Scientist: The target is a DSBA-like thioredoxin domain-containing protein from Thermoleophilia: MGDGAGLEVDEPERLEAAERPIFYFDFSSPECWLAAERVNHELAVVPVWTPVRVAGAAGRPSPEELTEFNRRADEQGLPAIRLPNPWPEDSDVALRAATFAAASGRVVAFSLAALRQAFAAGRDLSQVDNVLIAAAACELHPRAVLKGVESRSIEQRLNTTSEEAERRGVARVPEVWP

The starting design is a 66-residue minibinder: MTKEEFLEIMKKELEKYSPELWEMFKQADLDSAENVMLVLMVIIDDEEFAKKLFKIYLKYKEDENR

Folding the sequences together gives this model.
């Protein structure tokens, strides 16, 4: 009646993962911030948040793009966007930190904190200290995050998830897949 | 073993190296073996120690499945 056979729901975690959409994002675009602030509310189920490196990562928005992004931020009840200055050379430190945060069950909280640092506060996430501010906001141990950022295993995980996104046809972020 | 017993064992083992390692580990997502192994390999420089602790985790998960 209640033995292990009846209680072993075959692969419940995998079934939930197969049913959940994937929110692909990075830290290089205010559009990712806007999406991150709304995606859990807009979907029927909370998606799997997956930081990825994409070949066409966004550069600094044009003034026209920034005007439109600010219009959308206002519609969402968000503050005006503050762009980092100078514009960061890349977001790889933040992506590796977010990949570690995902392994630690903190990817949503970390990524929101980091995107707010980048685009509400205008902080340069290529600087590891600003990434650590985001880690502290979601109670990730700062030395664990530093170890994660420098970890070959984390780099390999980020490469694998990014290659999977590319194979799925994800050419730009933010993207909810499928 | 219970989740509480598992966590007590992990705390004792990690604190032998430093109290900081337990603080790093206790946040791990215990429902994903892949993520537990990744966290252990990230925070522990000694591969053999990390593997020892992962075996303890696997025994905990085996009991949970029963």
């Amino acid at each position: 009646m209640g033995d292990g056979a009846g209680l072993e729901v075959d692969e419940p975690e995998r079934l939930e993962a197969a049913e959940r959409p994937i929110f692909y994002f990075d830290f290089s675009s205010p559009e990712c911030w806007l999406a991150a602030e709304r995606v859990n509310h807009e979907l029927a189920v909370v998606p799997v948040w997956t930081p990825v490196r994409v070949a066409g990562a966004a550069g600094r928005p044009s003034p026209e793009e920034l005007t439109e992004f600010n219009r959308r931020a206002d519609e969402q009840g968000l503050p005006a966007i503050r762009l980092p200055n100078p514009w960061p050379e890349d977001s790889d430190v933040a992506l590796r930190a977010a990949t570690f945060a995902a392994a630690s069950g903190r990817v949503v909280a970390f990524s929101l904190a980091a995107l707010r640092q980048a685009f509400a506060a205008g902080r340069d996430l290529s600087q590891v200290d600003n990434v650590l501010i985001a880690a502290a906001a979601c109670e990730l141990h700062p030395r664990a995050v530093l170890k994660g950022v420098e970890s070959r295993s984390i780099e390999q995980r980020l490469n694998t998830t990014s290659e999977e996104a590319e194979r799925r046809g994800v050419a730009r972020v933010p993207e909810v897949w499928p | 073993m219970t989740k509480e017993e598992f966590l007590e064992i992990m705390k004792k083992e990690l604190e032998k190296y430093s109290p900081e390692l337990w603080e790093m580990f206790k946040q791990a997502d215990l429902d994903s073996a892949e993520n537990v192994m990744l966290v252990l390999m990230v925070i522990i420089d000694d591969e053999e120690f990390a593997k020892k602790l992962f075996k303890i985790y696997l025994k905990y998960k085996e009991d949970e499945n029963r």

Where do they meet?

Colleague: On a mostly helical patch of the target, whose residues here are those numbered 100 and above. The binder's second helix sets E20 and M24 against H141 and R143, with M24 also reaching A144 and K147. Its third helix lays N35, L38, V39 and V42 across a surface including F100, A103 and I154. All structures and binding effects are model predictions, and experiments might disagree.

Scientist: Suppose the binder has A28K/V42M. Does it bind more poorly?

Colleague: Yes, far more poorly, the prediction says. No reliable bound structure emerges. V42 fits against the target's F100, K147 and I154, where methionine may be too long, but lysine replacing A28 near S104 could also be responsible.

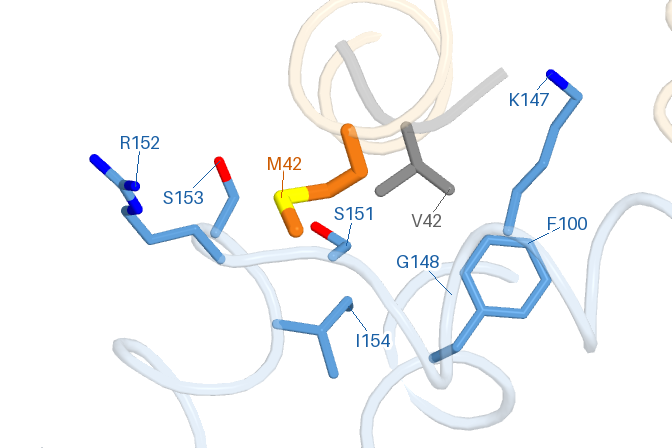
V42M laid onto the earlier pose near F100, K147 and I154, with the old side chain gray, the new orange and target residues blue. Throughout, dashed lines are the polar contacts of just the one model drawn; a bond that most other predictions lack is treated as absent in the text.

Scientist: Would M41Q/E47P bind weaker than the baseline, or stronger?

Colleague: Stronger, by prediction, so it becomes the baseline. M41 has no lasting contact, whereas glutamine's amide hydrogen-bonds to the target's S153. Position 47 stays off the interface, though proline might steady the fourth helix's start.

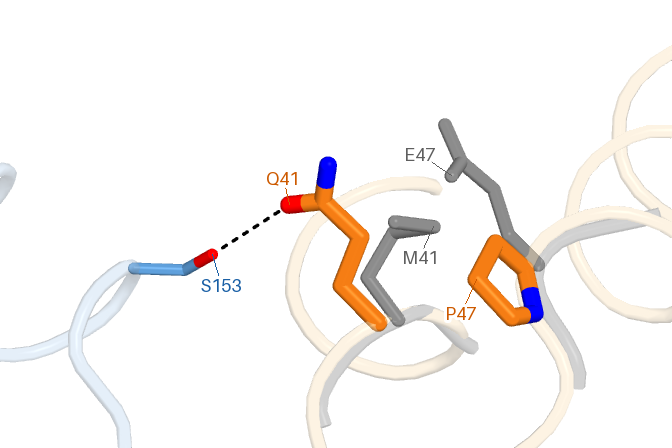
M41Q and E47P with the target's S153.

Scientist: Is it true that L14F/K26P leaves binding unaffected?

Colleague: No, predicted binding rises, and both mutations are kept. Unlike lysine, P26 rests against the target's S104 and may stiffen its own loop. Position 14 contacts the target in neither form, and binder Q27 loses a hydrogen bond to E139's backbone.

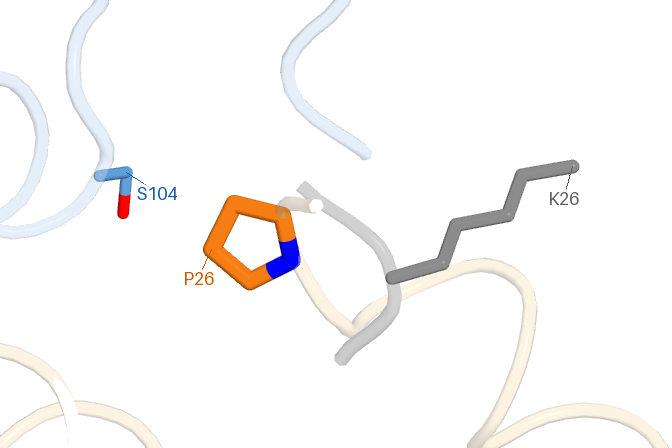
K26P with the target's S104.

Scientist: Is D29I/L38W a favourable change?

Colleague: No, it is predicted to be very unfavourable, with no dependable pose. L38 nestles among the target's A103, S153, I154 and R157, where tryptophan may be too bulky. Replacing D29, which grazes G105, could also contribute.

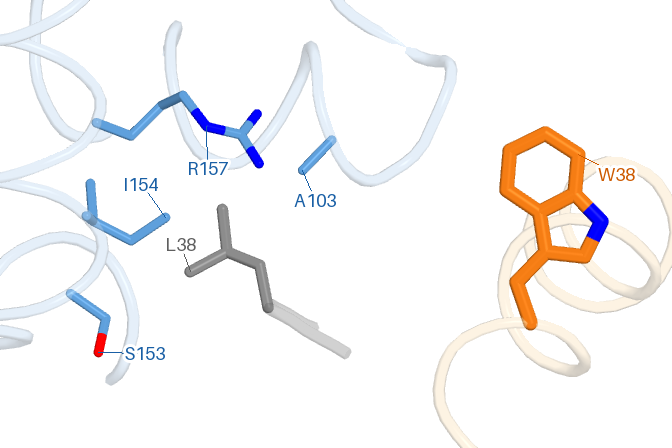
L38W laid onto the earlier pose beside A103, S153, I154 and R157.

Scientist: Is K12E/Y17E going to bind worse?

Colleague: No, it is predicted to bind better and becomes the baseline. Neither first-helix position contacts the target before or after, so contacts don't explain it. Added negative charge might suit this arginine- and lysine-bearing site.

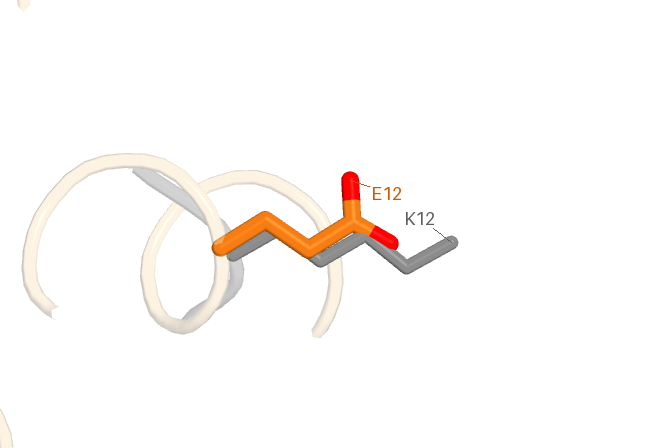
K12E, with no target residue close enough to draw.

Scientist: Suppose we add E20R/D45A. Does binding suffer?

Colleague: Yes, severely in the prediction. E20's salt bridge to the target's R143 gives way to neighbouring positive charges, and alanine cannot keep D45's salt bridge to K147. Either loss could matter.

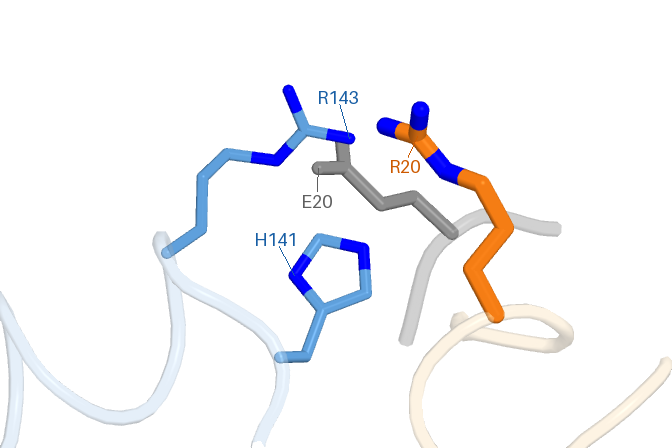
E20R with the target's H141 and R143.

Scientist: Would E23V/P26F be weaker or stronger?

Colleague: Much weaker, the model suggests. Valine sits closer against the target's H141 than E23 does, but phenylalanine loses proline's contact with S104. Binder M24 also leaves K147 and I43 leaves A144, apparently outweighing Q27's added contact with R106.

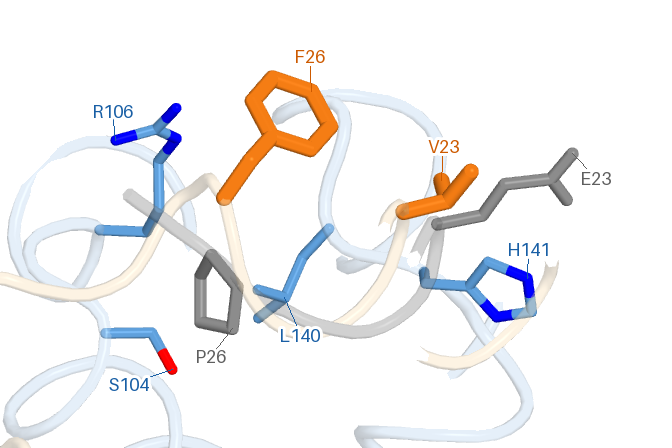
P26F and E23V near the target's S104, R106, L140 and H141.

Scientist: Does P26A/N35H leave binding unchanged?

Colleague: No, computed binding drops sharply. Alanine misses the target's S104, and histidine keeps N35's contact with A103 but not its hydrogen bond to R157. I43 leaves A144 again, and hydrogen bonds gained by Q27 and Q41 don't appear to compensate.

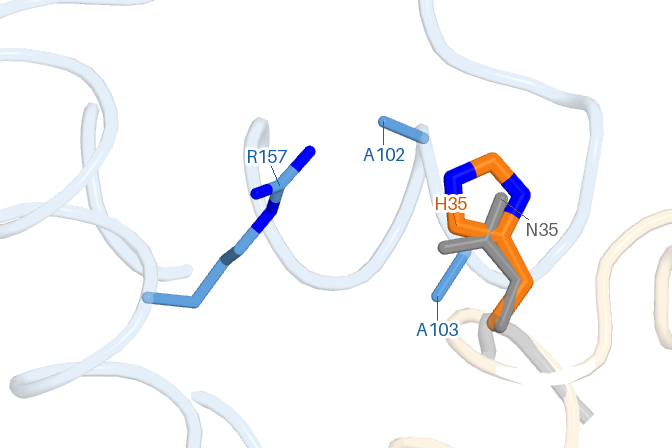
N35H with the target's A102, A103 and R157.

Scientist: Could you say whether E20A/M24W helps?

Colleague: It is predicted to hurt badly. Alanine trades the R143 salt bridge for a backbone hydrogen bond to H141. Tryptophan reaches the target's F100, S104 and L140, while binder L21 takes over R143 and K147 from M24, and P26 loses S104. A broader footprint is not necessarily a better fit.

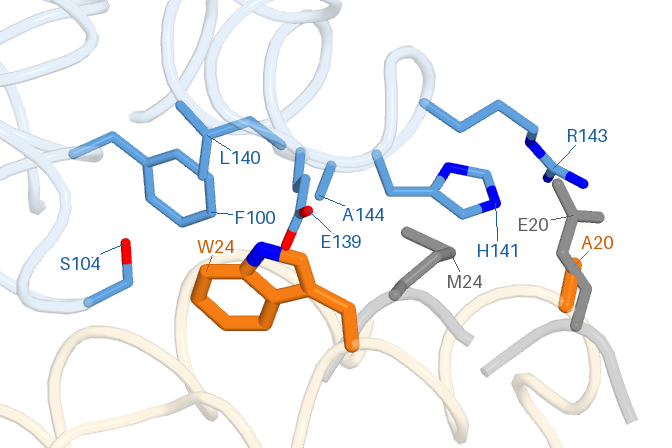
M24W and E20A near the target's F100, S104, L140, H141 and R143.

Scientist: Will P26K/K51E bind worse?

Colleague: Yes, far worse, as modelled. Restoring lysine forfeits the target's S104, and the M24–K147 and I43–A144 contacts go too. Position 51 stays clear of the target, which points toward losing proline as the cause without proving it.

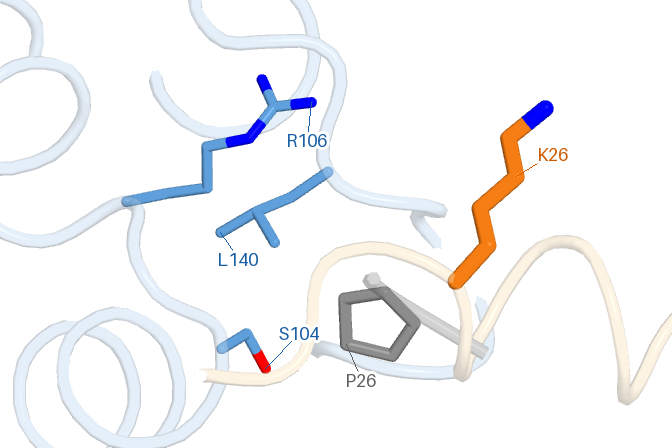
P26K with the target's S104, R106 and L140.

Scientist: With E23W/L38E, is this a poorer binder?

Colleague: Yes, a much poorer one is predicted. W23 only brushes the target's H141, as E23 does. Glutamate at 38 keeps I154 and forms a salt bridge with R157, but loses A103 and S153. Charge probably suits this partly nonpolar spot less than leucine.

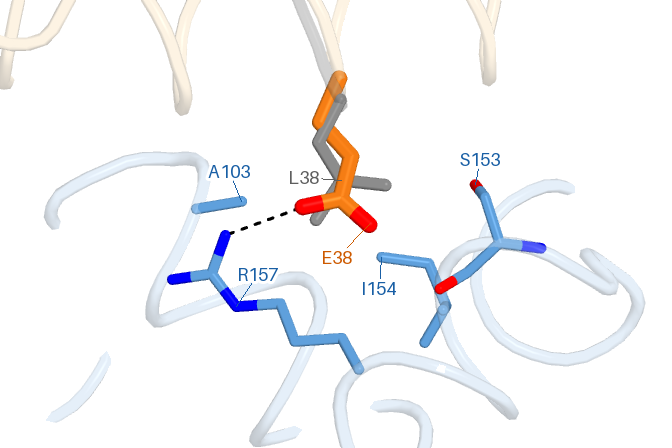
L38E with the target's A103, S153, I154 and R157.

Scientist: Is M24L/L38A weaker or stronger?

Colleague: Far weaker, by prediction. Leucine at 24 retains the target's H141 and K147 but not R143 or A144, and alanine at 38 hardly reaches leucine's former partners. E23 gains bonds to H141 and R143, but P26, I43 and D45 lose contacts. Shorter side chains seem to leave gaps.

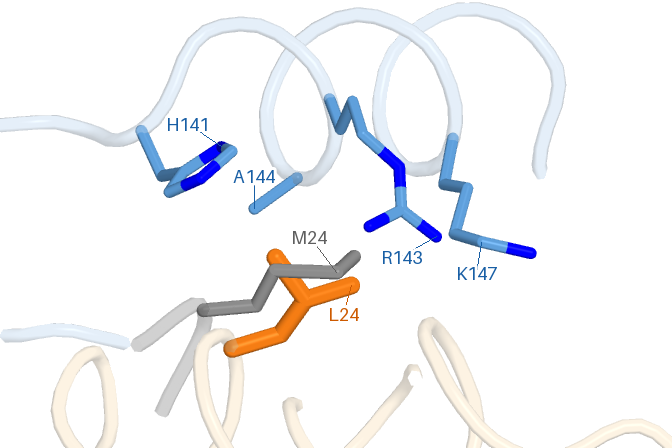
M24L with the target's H141, R143, A144 and K147.

Scientist: Is binding unaffected by M24N/P26N?

Colleague: No, predicted binding falls steeply, and the binder shifts. N24 exchanges methionine's packing for backbone hydrogen bonds at the target's E139 and H141 and a contact with L140. N26 loses S104. Small polar side chains seem poor substitutes in this pair.

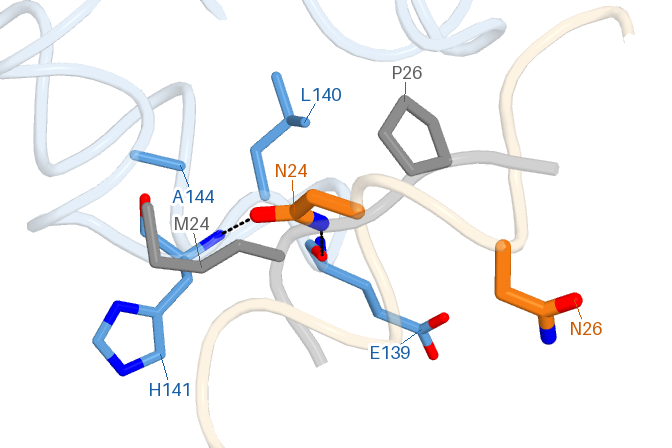
M24N and P26N near E139, L140, H141 and A144, with the old binder laid onto the new pose.

Scientist: Is E34D/Q41E favourable?

Colleague: It is predicted to be about neutral, so the baseline stays. The shorter aspartate loses E34's salt bridge to the target's R157. E41 hydrogen-bonds to S153, which Q41 only skims in the current baseline. The effects may cancel, or both may be small.

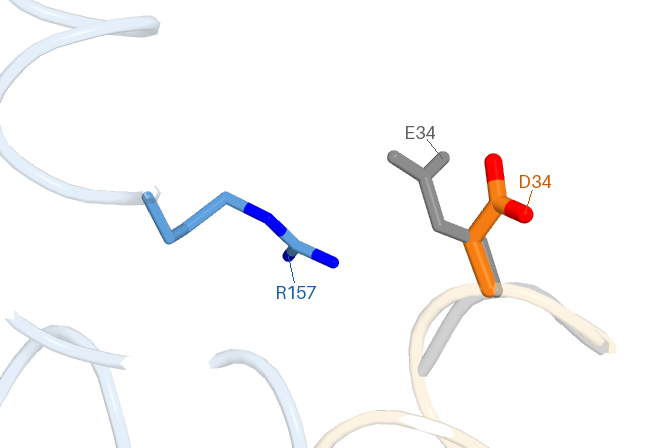
E34D with the target's R157.

Scientist: Is D29T/Q41L going to bind worse?

Colleague: Yes, worse in the prediction. D29 lightly touches the target's A102 through G105, while threonine hydrogen-bonds to A103's backbone. Leucine skims S153 as glutamine does. Contacts don't explain the decline, though lost charge or polarity might.

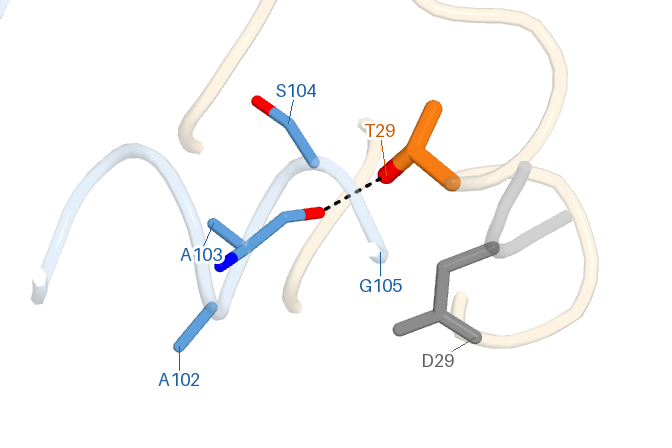
D29T with the target's A102, A103, S104 and G105.

Scientist: Suppose it carries D29E/L38F. Does binding weaken?

Colleague: Yes, predicted binding weakens. E29 settles against the target's S104, phenylalanine keeps all of leucine's partners, and V42 and I43 gain contacts. Nothing there accounts for the drop, although the ring may fit less comfortably.

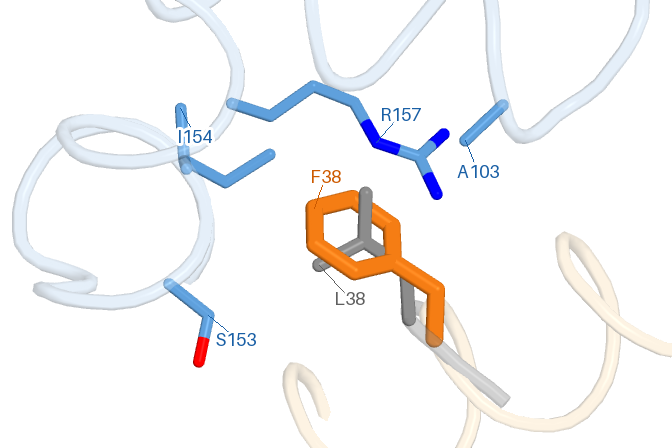
L38F with the target's A103, S153, I154 and R157.

Scientist: Would E20Q/V42S bind weaker or stronger?

Colleague: Weaker, the model indicates. Uncharged glutamine loses the salt bridge to the target's R143. Serine keeps F100 and hydrogen-bonds to S151, but gives up valine's packing with K147 and I154. Gains at A28, Q41 and I43 apparently fall short.

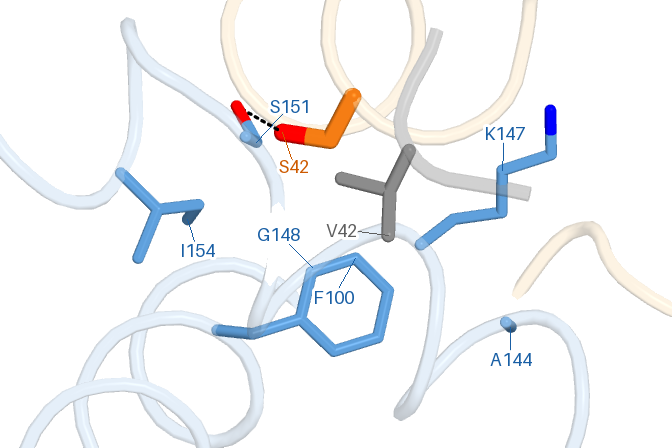
V42S near the target's F100, K147, S151 and I154.

Scientist: Is it true that N35E/L38V makes no difference?

Colleague: No, a large drop is predicted. Glutamate still touches the target's A103 but loses N35's hydrogen bond to R157, despite its complementary charge. The shorter valine keeps A103 and R157 but no longer reaches S153 or I154.

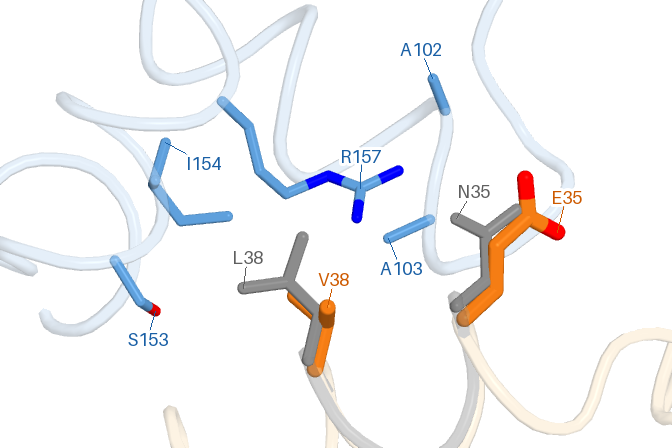
L38V and N35E near the target's A103, S153, I154 and R157.

Scientist: Which design is best overall?

Colleague: The one carrying K12E/L14F/Y17E/K26P/M41Q/E47P, predicted to bind far better than the start, with a confidently modelled interface: MTKEEFLEIMKEEFEKESPELWEMFPQADLDSAENVMLVLQVIIDDPEFAKKLFKIYLKYKEDENR

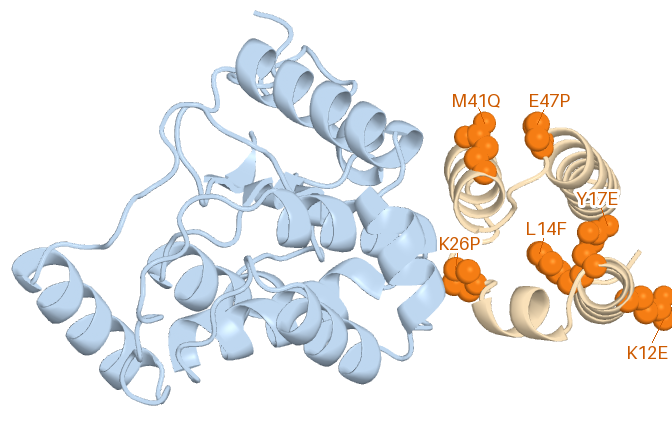
The final complex, with the target pale blue, the binder pale orange and side chains changed from the start as orange spheres.

Scientist: What does this target want from a binder?

Colleague: Mutations come in pairs, so individual roles are inferences. The predictions favour a nonpolar core of well-matched size: L38 against the target's A103 and I154, V39 and V42 against F100, I43 against A144, and long, flexible M24 across H141, R143, A144 and K147. In the binder's loop, they favour P26 against S104, with small A28 beside G105.

Around that core, they favour acids facing the target's positive residues, especially E20 at R143, along with D45 at K147. N35 hydrogen-bonds to R157, while E34's salt bridge there seems more negotiable. A polar residue at 41 suits S153, and the first helix accommodates extra glutamates.

They disfavour removing or reversing the charge at 20, replacing P26, and putting larger, smaller or polar side chains at 24, 38 or 42, even when the replacement creates a new hydrogen bond or salt bridge.